Antibody mutations against a cupin domain protein

The target was a cupin type-2 domain-containing protein from an Acidobacteriota bacterium: MSAARLERWDPKDGPPTEKRMMGLMEAEGYEVAVYAYREGTAFPPHEHSQAKCDGVLEGVLRITVGSESWDLGAGDRLYLPAGARHSAQVVGAKTVVSLDGTRW

The starting antibody Fv, with heavy (HC) and light (LC) chains each numbered sequentially: VH: EVQLVQSGAEVKKPGESLKISCKGSGYDFTDYYIGWVRQMPGKGLEWMGIIRPKKSRTRYSPSFQGQVTISADKSISTAYLQWSSLKASDTAMYYCARMTSSYEIFDFWGQGTLVTVSS VL: DIQMTQSPSSLSASVGDRVTITCRASQSIIIALNWYQQKPGKAPKLLIYAADNLQSGVPSRFSGSGSGTDFTLTISSLQPEDFATYYCQQNHNFRGTFGQGTKVEVK

Modelled complex:
């Protein structure tokens, strides 16, 4: 089964901004929504029938898939195949700004 | 100021076609989604679907897929909701609303279009 | 698909009462929960987004709370203009679902 795939922001594209990250994710076929998650926010294990791309613009979001975890910071995107069960939590005190991509 | 102005009330017979409109002003129409919401008489709100005018990309609720067509003409900042063959059960108030990508909220709403379908 | 269940479906209250309306999602929606107010013959109006964020221009007597599956709208001291129907809405992955509504009526 394909695992999650992490992509870091390429500095050659300039700083990661909402517009730039949204544009990148949309060019890859994702519809993107933007959310803020405060300190202490946690997401119990869940899955989606669609493929997802979890992007982070600000703060640090930890995403766990099976026995693996990734701490996503500014510009990071985690690609999750359809049906991938995962959980997430805000790391530290800084509010996370998430770009939540869904592929249809 | 942001405004969504919908076309006027309609009285139709079963089997007729209909296209109602929602014109946005006071903002860049292509930067936001437009959603359509049905409210049957005395009932609650039902999310029908959305369009992203910039790319003419639509998403329908499963209950409305194949039942209606959502479209937009970005050159005149207008979204549309369209039936090829109306049914009496289509009698309802229809709202358009602007949807933000931030939190996917309907932050501005049209005044509604009452559609009455009866023989 | 996510179902939204509001409770109660209606309630009677007096001006000055503390009113609490609950909304339950059939699965976790984290904080993707909005509250709307609708008065008869009018379009809905956004009150609260992302569970507990008050929309600009909405009086501070309105507040939201909750996460995961259980969410609450509270009116700390009901005013005459607050008699209306209230809807919760989940918007996630560009699909939305409204609760069935809660009608707040004068006692």
């Amino acid at each position: 089964m394909s695992a999650a795939r992490l992509e870091r922001w390429d500095p050659k594209d300039g700083p990661p901004t909402e517009k730039r990250m949204m544009g990148l994710m949309e060019a890859e076929g994702y519809e993107v929504a933007v959310y803020a998650y405060r300190e202490g926010t946690a997401f119990p294990p869940h899955e989606h029938s669609q493929a997802k791309c979890d992007g982070v613009l600000e703060g640090v979001l930890r995403i766990t898939v099976g026995s693996e975890s990734w701490d996503l910071g500014a510009g990071d995107r985690l690609y999750l195949p359809a049906g991938a069960r995962h959980s997430a939590q805000v790391v530290g005190a800084k509010t996370v700004v998430s770009l939540d991509g869904t592929r249809w | 100021e942001v405004q969504l102005v919908q076309s006027g009330a309609e009285v139709k017979k079963p089997g007729e076609s209909l296209k109602i409109s929602c014109k946005g002003s006071g903002y860049d129409f292509t930067d936001y989604y437009i959603g359509w919401v049905r409210q049957m008489p005395g009932k609650g709100l039902e999310w029908m679907g959305i369009i992203r005018p910039k790319k003419s990309r639509t998403r329908y609720s499963p209950s409305f897929q194949g039942q209606v067509t959502i479209s937009a003409d970005k050159s005149i900042s207008t979204a549309y909701l369209q039936w090829s063959s109306l049914k009496a059960s289509d009698t309802a108030m229809y709202y358009c609303a602007r949807m933000t990508s931030s939190y996917e909220i309907f932050d501005f709403w049209g005044q509604g279009t009452l559609v009455t379908v009866s023989s | 698909d996510i179902q939204m269940t509001q409770s109660p479906s209606s309630l009677s209250a007096s001006v000055g009462d503390r009113v609490t309306i609950t909304c339950r999602a059939s699965q976790s929606i984290i904080i993707a929960l909005n509250w709307y107010q609708q008065k008869p013959g009018k379009a809905p109006k956004l009150l609260i987004y992302a569970a507990d964020n008050l929309q600009s221009g909405v009086p501070s007597r309105f507040s939201g709370s909750g996460s995961g599956t259980d969410f609450t709208l509270t009116i700390s001291s009901l005013q005459p203009e607050d008699f209306a129907t209230y809807y919760c809405q989940q918007n996630h992955n560009f699909r939305g679902t409204f609760g069935q509504g809660t009608k707040v009526e004068v006692k």

The structures and binding effects described here, however plausible, were computed rather than measured.

1. The first mutation was HC Ser102 to Gly, at a CDR-H3 serine that only grazed target Val34. It was predicted to be very harmful. No reliable binding arrangement emerged, perhaps because glycine made the loop too flexible. The starting sequence remained the working design.

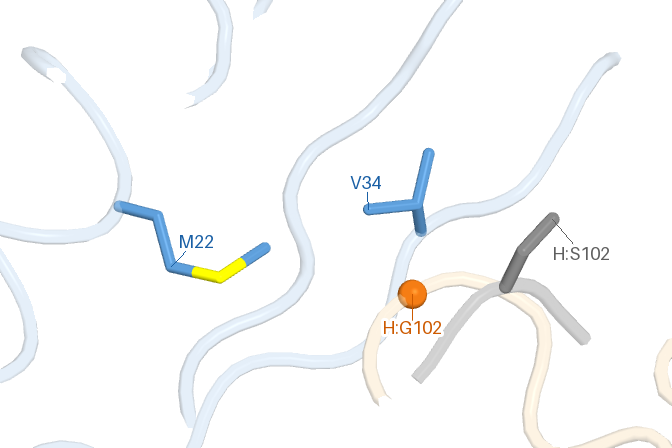
HC Ser102 to Gly beside target Met22 and Val34, with the old side chain gray, the new residue orange and the target blue. Throughout, dashed lines are the polar contacts of just the one model drawn; a bond that most other predictions lack is treated as absent in the text.

2. This step combined HC Tyr103 to His with LC Ile30 to Gly, Asp52 to Ser and Asn93 to Gly. The tyrosine had lain against target Tyr35 and hydrogen-bonded to the backbones of Val34 and Ala36. The LC residues had, respectively, touched target Phe43, formed a salt bridge with Arg38, and hydrogen-bonded to Lys52 and Thr102. The set was predicted to be severely harmful and was dropped. The complex became uncertain, plausibly because several anchors went at once.

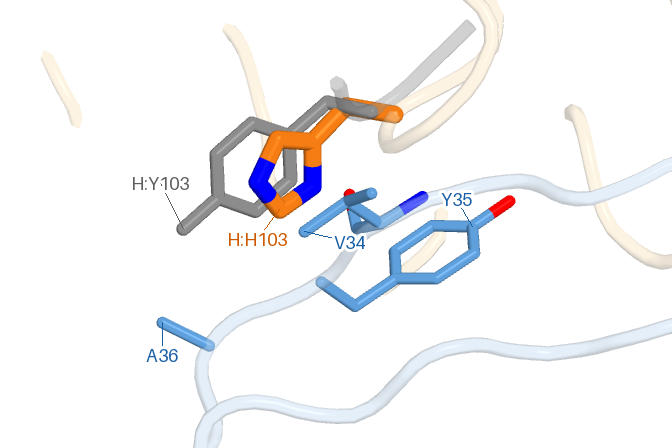
HC Tyr103 to His, overlaid on the earlier pose near target Val34, Tyr35 and Ala36.

3. HC Tyr103 to His, LC Ile30 to Gly and LC Asp52 to Ser returned, now with LC His92 to Tyr. That CDR-L3 histidine had lightly touched target Tyr35, His48 and Asp100. Again the prediction was very harmful, with no dependable placement. Sparing LC Asn93 had not been enough to rescue this set.

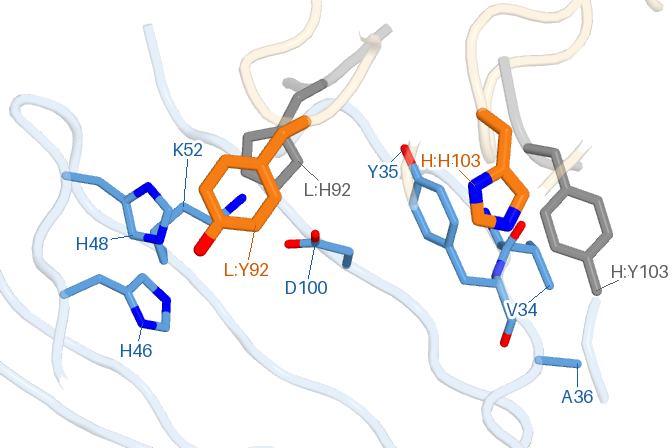
HC Tyr103 to His and LC His92 to Tyr, overlaid on the earlier pose near target Val34, Tyr35, His48 and Asp100.

4. HC Ser102 to Trp put a large ring where serine had brushed target Val34. This was predicted to be strongly harmful, and the binding geometry was unresolved. Tryptophan may have been too bulky for the space.

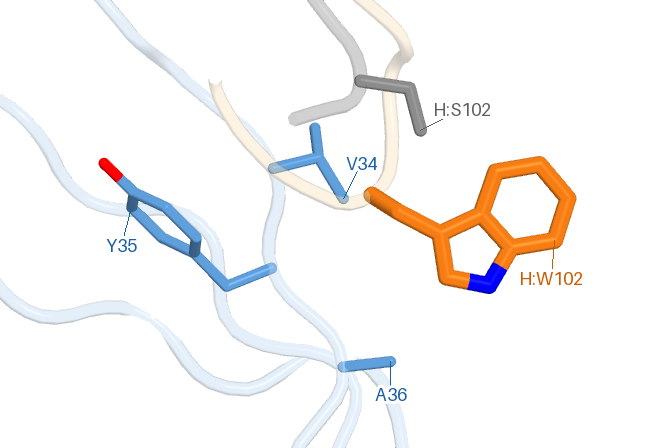
HC Ser102 to Trp near target Val34, Tyr35 and Ala36.

5. HC Ser102 to Tyr, Tyr103 to Arg and Glu104 to Leu came with LC Asn91 to Phe. The old HC residues had lined the target strand from Ala33 to Ala36, the glutamate hydrogen-bonding to Tyr35, which the LC asparagine grazed. Predicted to be harmful, the combination was discarded. No trustworthy structure showed which mutation was responsible.

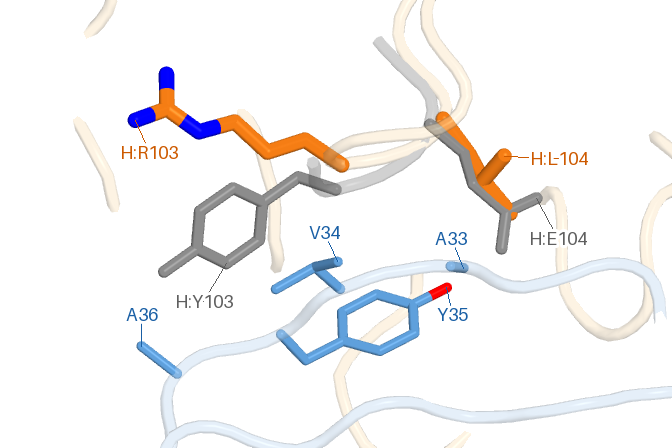
HC Glu104 to Leu and Tyr103 to Arg along target Ala33 to Ala36.

6. HC Ile105 to Ala shortened a CDR-H3 residue that had no lasting target contact. It was predicted to be very harmful, leaving no settled complex. Contacts did not explain this, though the isoleucine may have supported the loop from within.

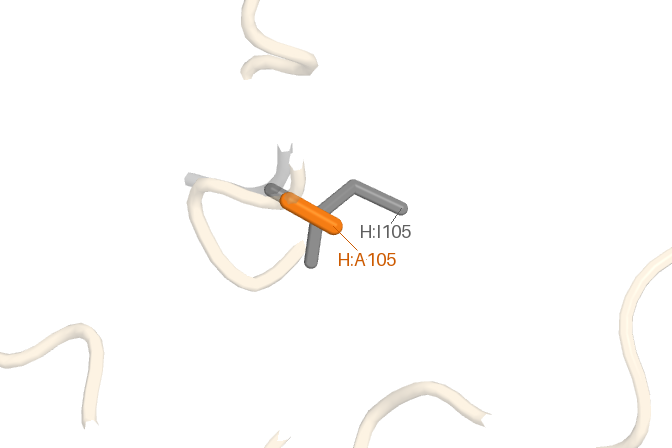
HC Ile105 to Ala, with no target residue close enough to draw.

7. HC Ser102 to Tyr was paired with LC Ile30 to Leu in CDR-L1. The serine had skimmed target Val34, and the isoleucine had rested on Phe43. The pair was predicted to be very helpful and entered the working design. The tyrosine lay against target Glu18 and Val34 and hydrogen-bonded to Glu18. The leucine reached target His46 as well as Phe43, and LC Ala32 settled against target Tyr35. A ring with a polar tip probably suited this partly greasy, partly charged patch, although neither mutation was tested alone.

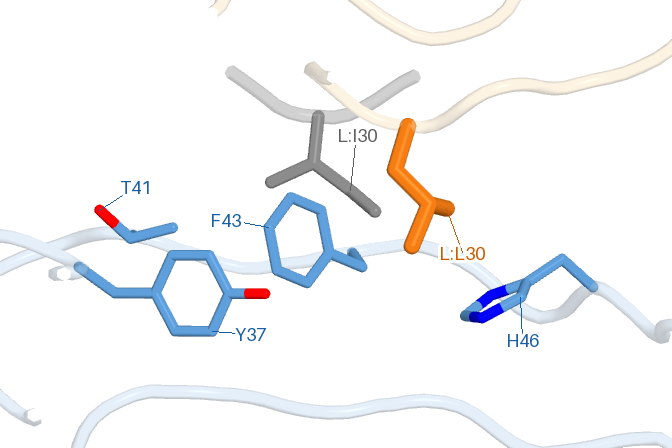
LC Ile30 to Leu near target Tyr37, Thr41, Phe43 and His46.

8. Next came HC Tyr102 to Val with LC Leu30 to Ile, Ile31 to Leu and Phe94 to Ile. The first two positions held the contacts just described. LC Ile31 had touched target Tyr37 and Phe43, while LC Phe94 had covered target Glu31 to Ala33. The result was predicted to be highly harmful and was not kept. The antibody could not be placed reliably, possibly because smaller or differently branched side chains fitted less closely.

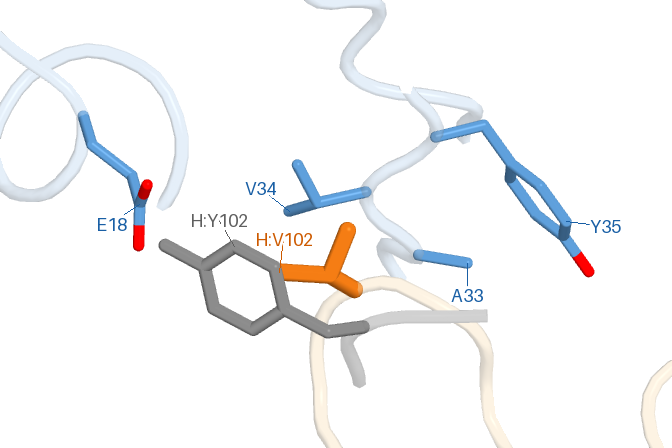
HC Tyr102 to Val, overlaid on the earlier pose near target Glu18 and Val34.

9. LC His92 to Tyr was tried alone, replacing marginal contacts with target His48 and Asp100. In this background it was predicted to be very harmful. No convincing complex formed, and the larger ring may have lacked room among its neighbours.

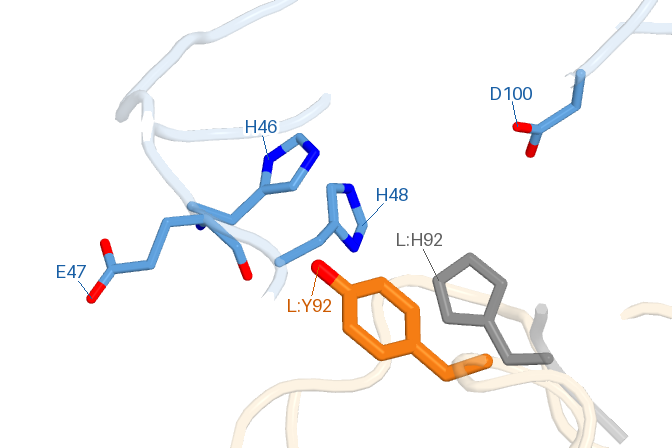
LC His92 to Tyr, overlaid on the earlier pose near target His46, His48 and Asp100.

10. HC Glu104 to Asn replaced a residue that had pressed against target Ala33 and Tyr35 and hydrogen-bonded to the latter. Predicted to be very helpful, it joined the working design. The asparagine only brushed those residues, while LC Asn93 gained contact with target Trp104 and lost its hydrogen bond to Lys52. These contacts did not explain the gain. One possibility is that a neutral amide cost less to remove from water than a charged carboxylate.

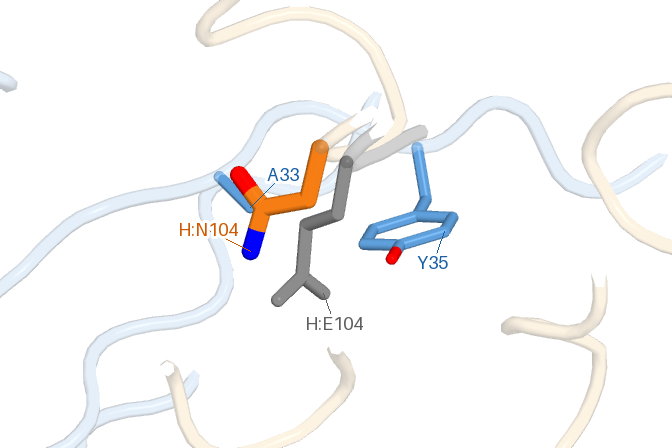
HC Glu104 to Asn beside target Ala33 and Tyr35.

11. HC Tyr33 to Ala and Tyr102 to Asn accompanied LC Gln27 to Asp and Ala32 to Gly. The tyrosines had hydrogen-bonded to target Glu31 and Glu18, respectively; the glutamine had skirted target Glu47 to Ser49, and the alanine had touched Tyr35. This set was predicted to be harmful and was left behind. HC Ala33 and LC Asp27 made no persistent contact, the other new residues made only faint ones, and HC Arg52 lost its salt bridge to target Glu26. Losing the aromatic side chains probably contributed.

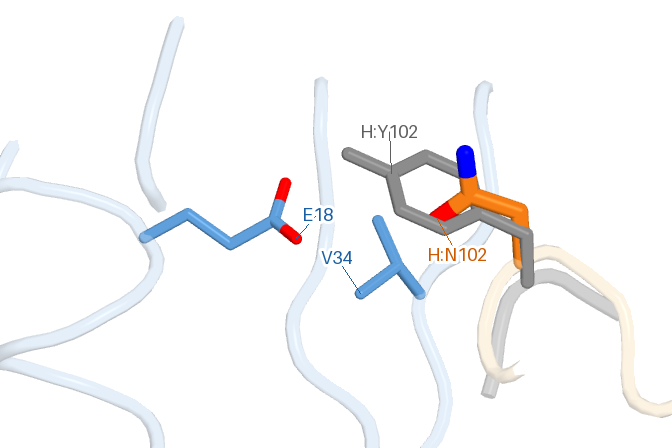
HC Tyr102 to Asn beside target Glu18 and Val34.

12. HC Tyr102 to Leu and Tyr103 to Trp changed adjacent rings, the first lying against target Glu18 and Val34, the second against Tyr35. Together they were predicted to be severely harmful, with no clear binding mode. Leucine could not supply the side-chain hydrogen bond to target Glu18, and tryptophan may have crowded the strand.

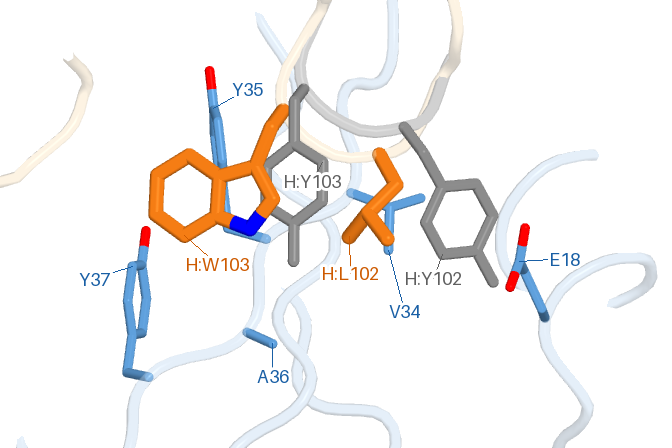
HC Tyr102 to Leu and Tyr103 to Trp near target Glu18, Val34 and Tyr35.

13. HC Ile34 to Met and Ser101 to Thr were combined with LC Ala32 to Gly and His92 to Tyr. The isoleucine had made no steady contact, and the serine had shared a backbone hydrogen bond with target Val34. The alanine had touched target Tyr35, and the histidine by now hydrogen-bonded to His48. The set was predicted to be helpful and was carried forward. Threonine kept the backbone bond and added contact with target Met22, while methionine stayed off the interface. The tyrosine nestled against target Tyr35, His48 and Asp100, hydrogen-bonding to Lys52 and Asp100, and LC Gln27 gained hydrogen bonds to target Ser49. Glycine, now hardly touching target Tyr35, may have made room that was missing in step 9, though HC Asn104 or the other mutations could also have mattered.

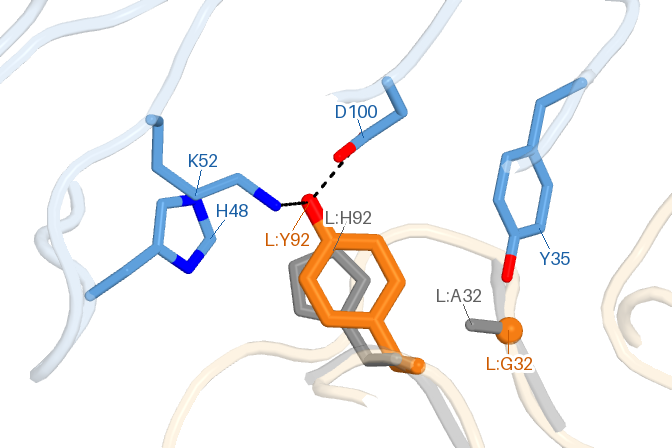
LC His92 to Tyr and Ala32 to Gly near target Tyr35, His48, Lys52 and Asp100.

14. HC Asn104 to Tyr came with LC Ser28 to Pro, Gly32 to Ser and Arg95 to Glu. The asparagine and glycine had grazed target Tyr35, the serine had touched His46, and the arginine had lain on Trp104. The combination was predicted to be very harmful and was dropped. Tyrosine met target Ala33, but proline and glutamate lost their predecessors' contacts, and HC Thr101 left target Met22. HC Arg52 and Arg57 replaced HC Arg59 in pairing with target Glu31, suggesting a shifted fit whose gains did not offset its losses.

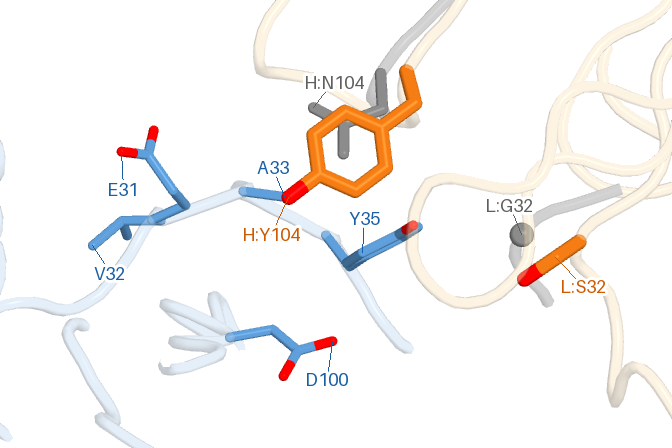
HC Asn104 to Tyr and LC Gly32 to Ser near target Glu31, Ala33 and Tyr35.

15. HC Tyr33 to Asp and Thr101 to Asp were joined by LC Ile31 to Phe and Tyr92 to Arg. The HC residues had engaged target Glu31, Met22 and Val34. The isoleucine had sat among target Tyr35, Tyr37 and Phe43, and the LC tyrosine had bonded to target Lys52 and Asp100. This set was predicted to be strongly harmful, with no credible placement. Charge repulsion was a possible cause, with aspartate near target Glu31 and arginine near Lys52.

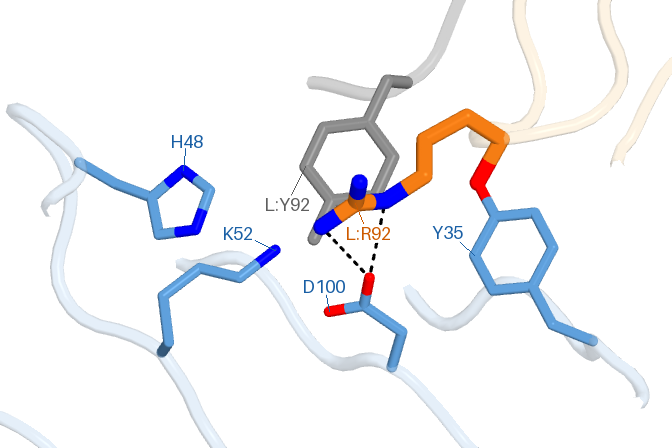
LC Tyr92 to Arg near target Tyr35, His48, Lys52 and Asp100.

The best design came from step 13 and was predicted to bind far better than the start. It carried HC Met34, Thr101, Tyr102 and Asn104, with LC Leu30, Gly32 and Tyr92: VH: EVQLVQSGAEVKKPGESLKISCKGSGYDFTDYYMGWVRQMPGKGLEWMGIIRPKKSRTRYSPSFQGQVTISADKSISTAYLQWSSLKASDTAMYYCARMTTYYNIFDFWGQGTLVTVSS VL: DIQMTQSPSSLSASVGDRVTITCRASQSILIGLNWYQQKPGKAPKLLIYAADNLQSGVPSRFSGSGSGTDFTLTISSLQPEDFATYYCQQNYNFRGTFGQGTKVEVK

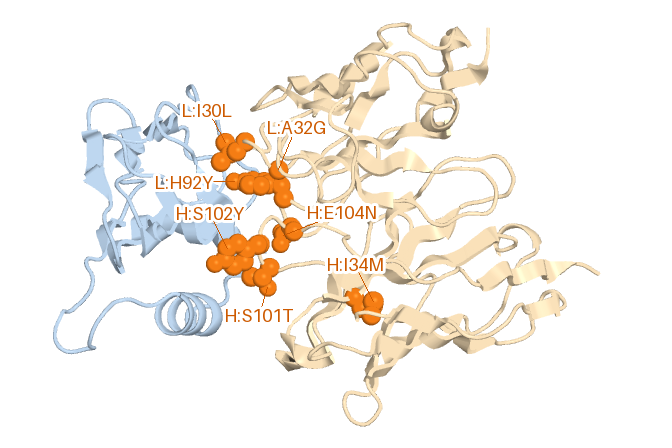
The final complex, with the target pale blue, the antibody pale orange and side chains differing from the start as orange spheres.

The predictions favored a CDR-H3 that paired its backbone with target Val34 through HC positions 101 and 103. The preferred loop had threonine at 101 against target Met22, tyrosine at 102 reaching target Glu18, tyrosine at 103 on target Tyr35, neutral asparagine at 104 and isoleucine at 105. Nearby, HC Tyr33, Arg52 and Arg59 offered a hydrogen bond donor and positive charges to target Glu26 and Glu31.

On the LC, they favored aliphatic side chains at 30 and 31 against the aromatic patch around target Phe43, an acid at 52 facing target Arg38, and phenylalanine at 94 over target Glu31 to Ala33. LC Asn93 and Arg95 covered target Trp104. LC Tyr92 was favored only alongside other mutations, including LC Gly32.

The predictions argued against glycine or tryptophan at HC 102 and against trimming HC Ile105 to alanine. Less certainly, because these mutations came in groups, they disfavored removing the interface tyrosines or placing like charges face to face.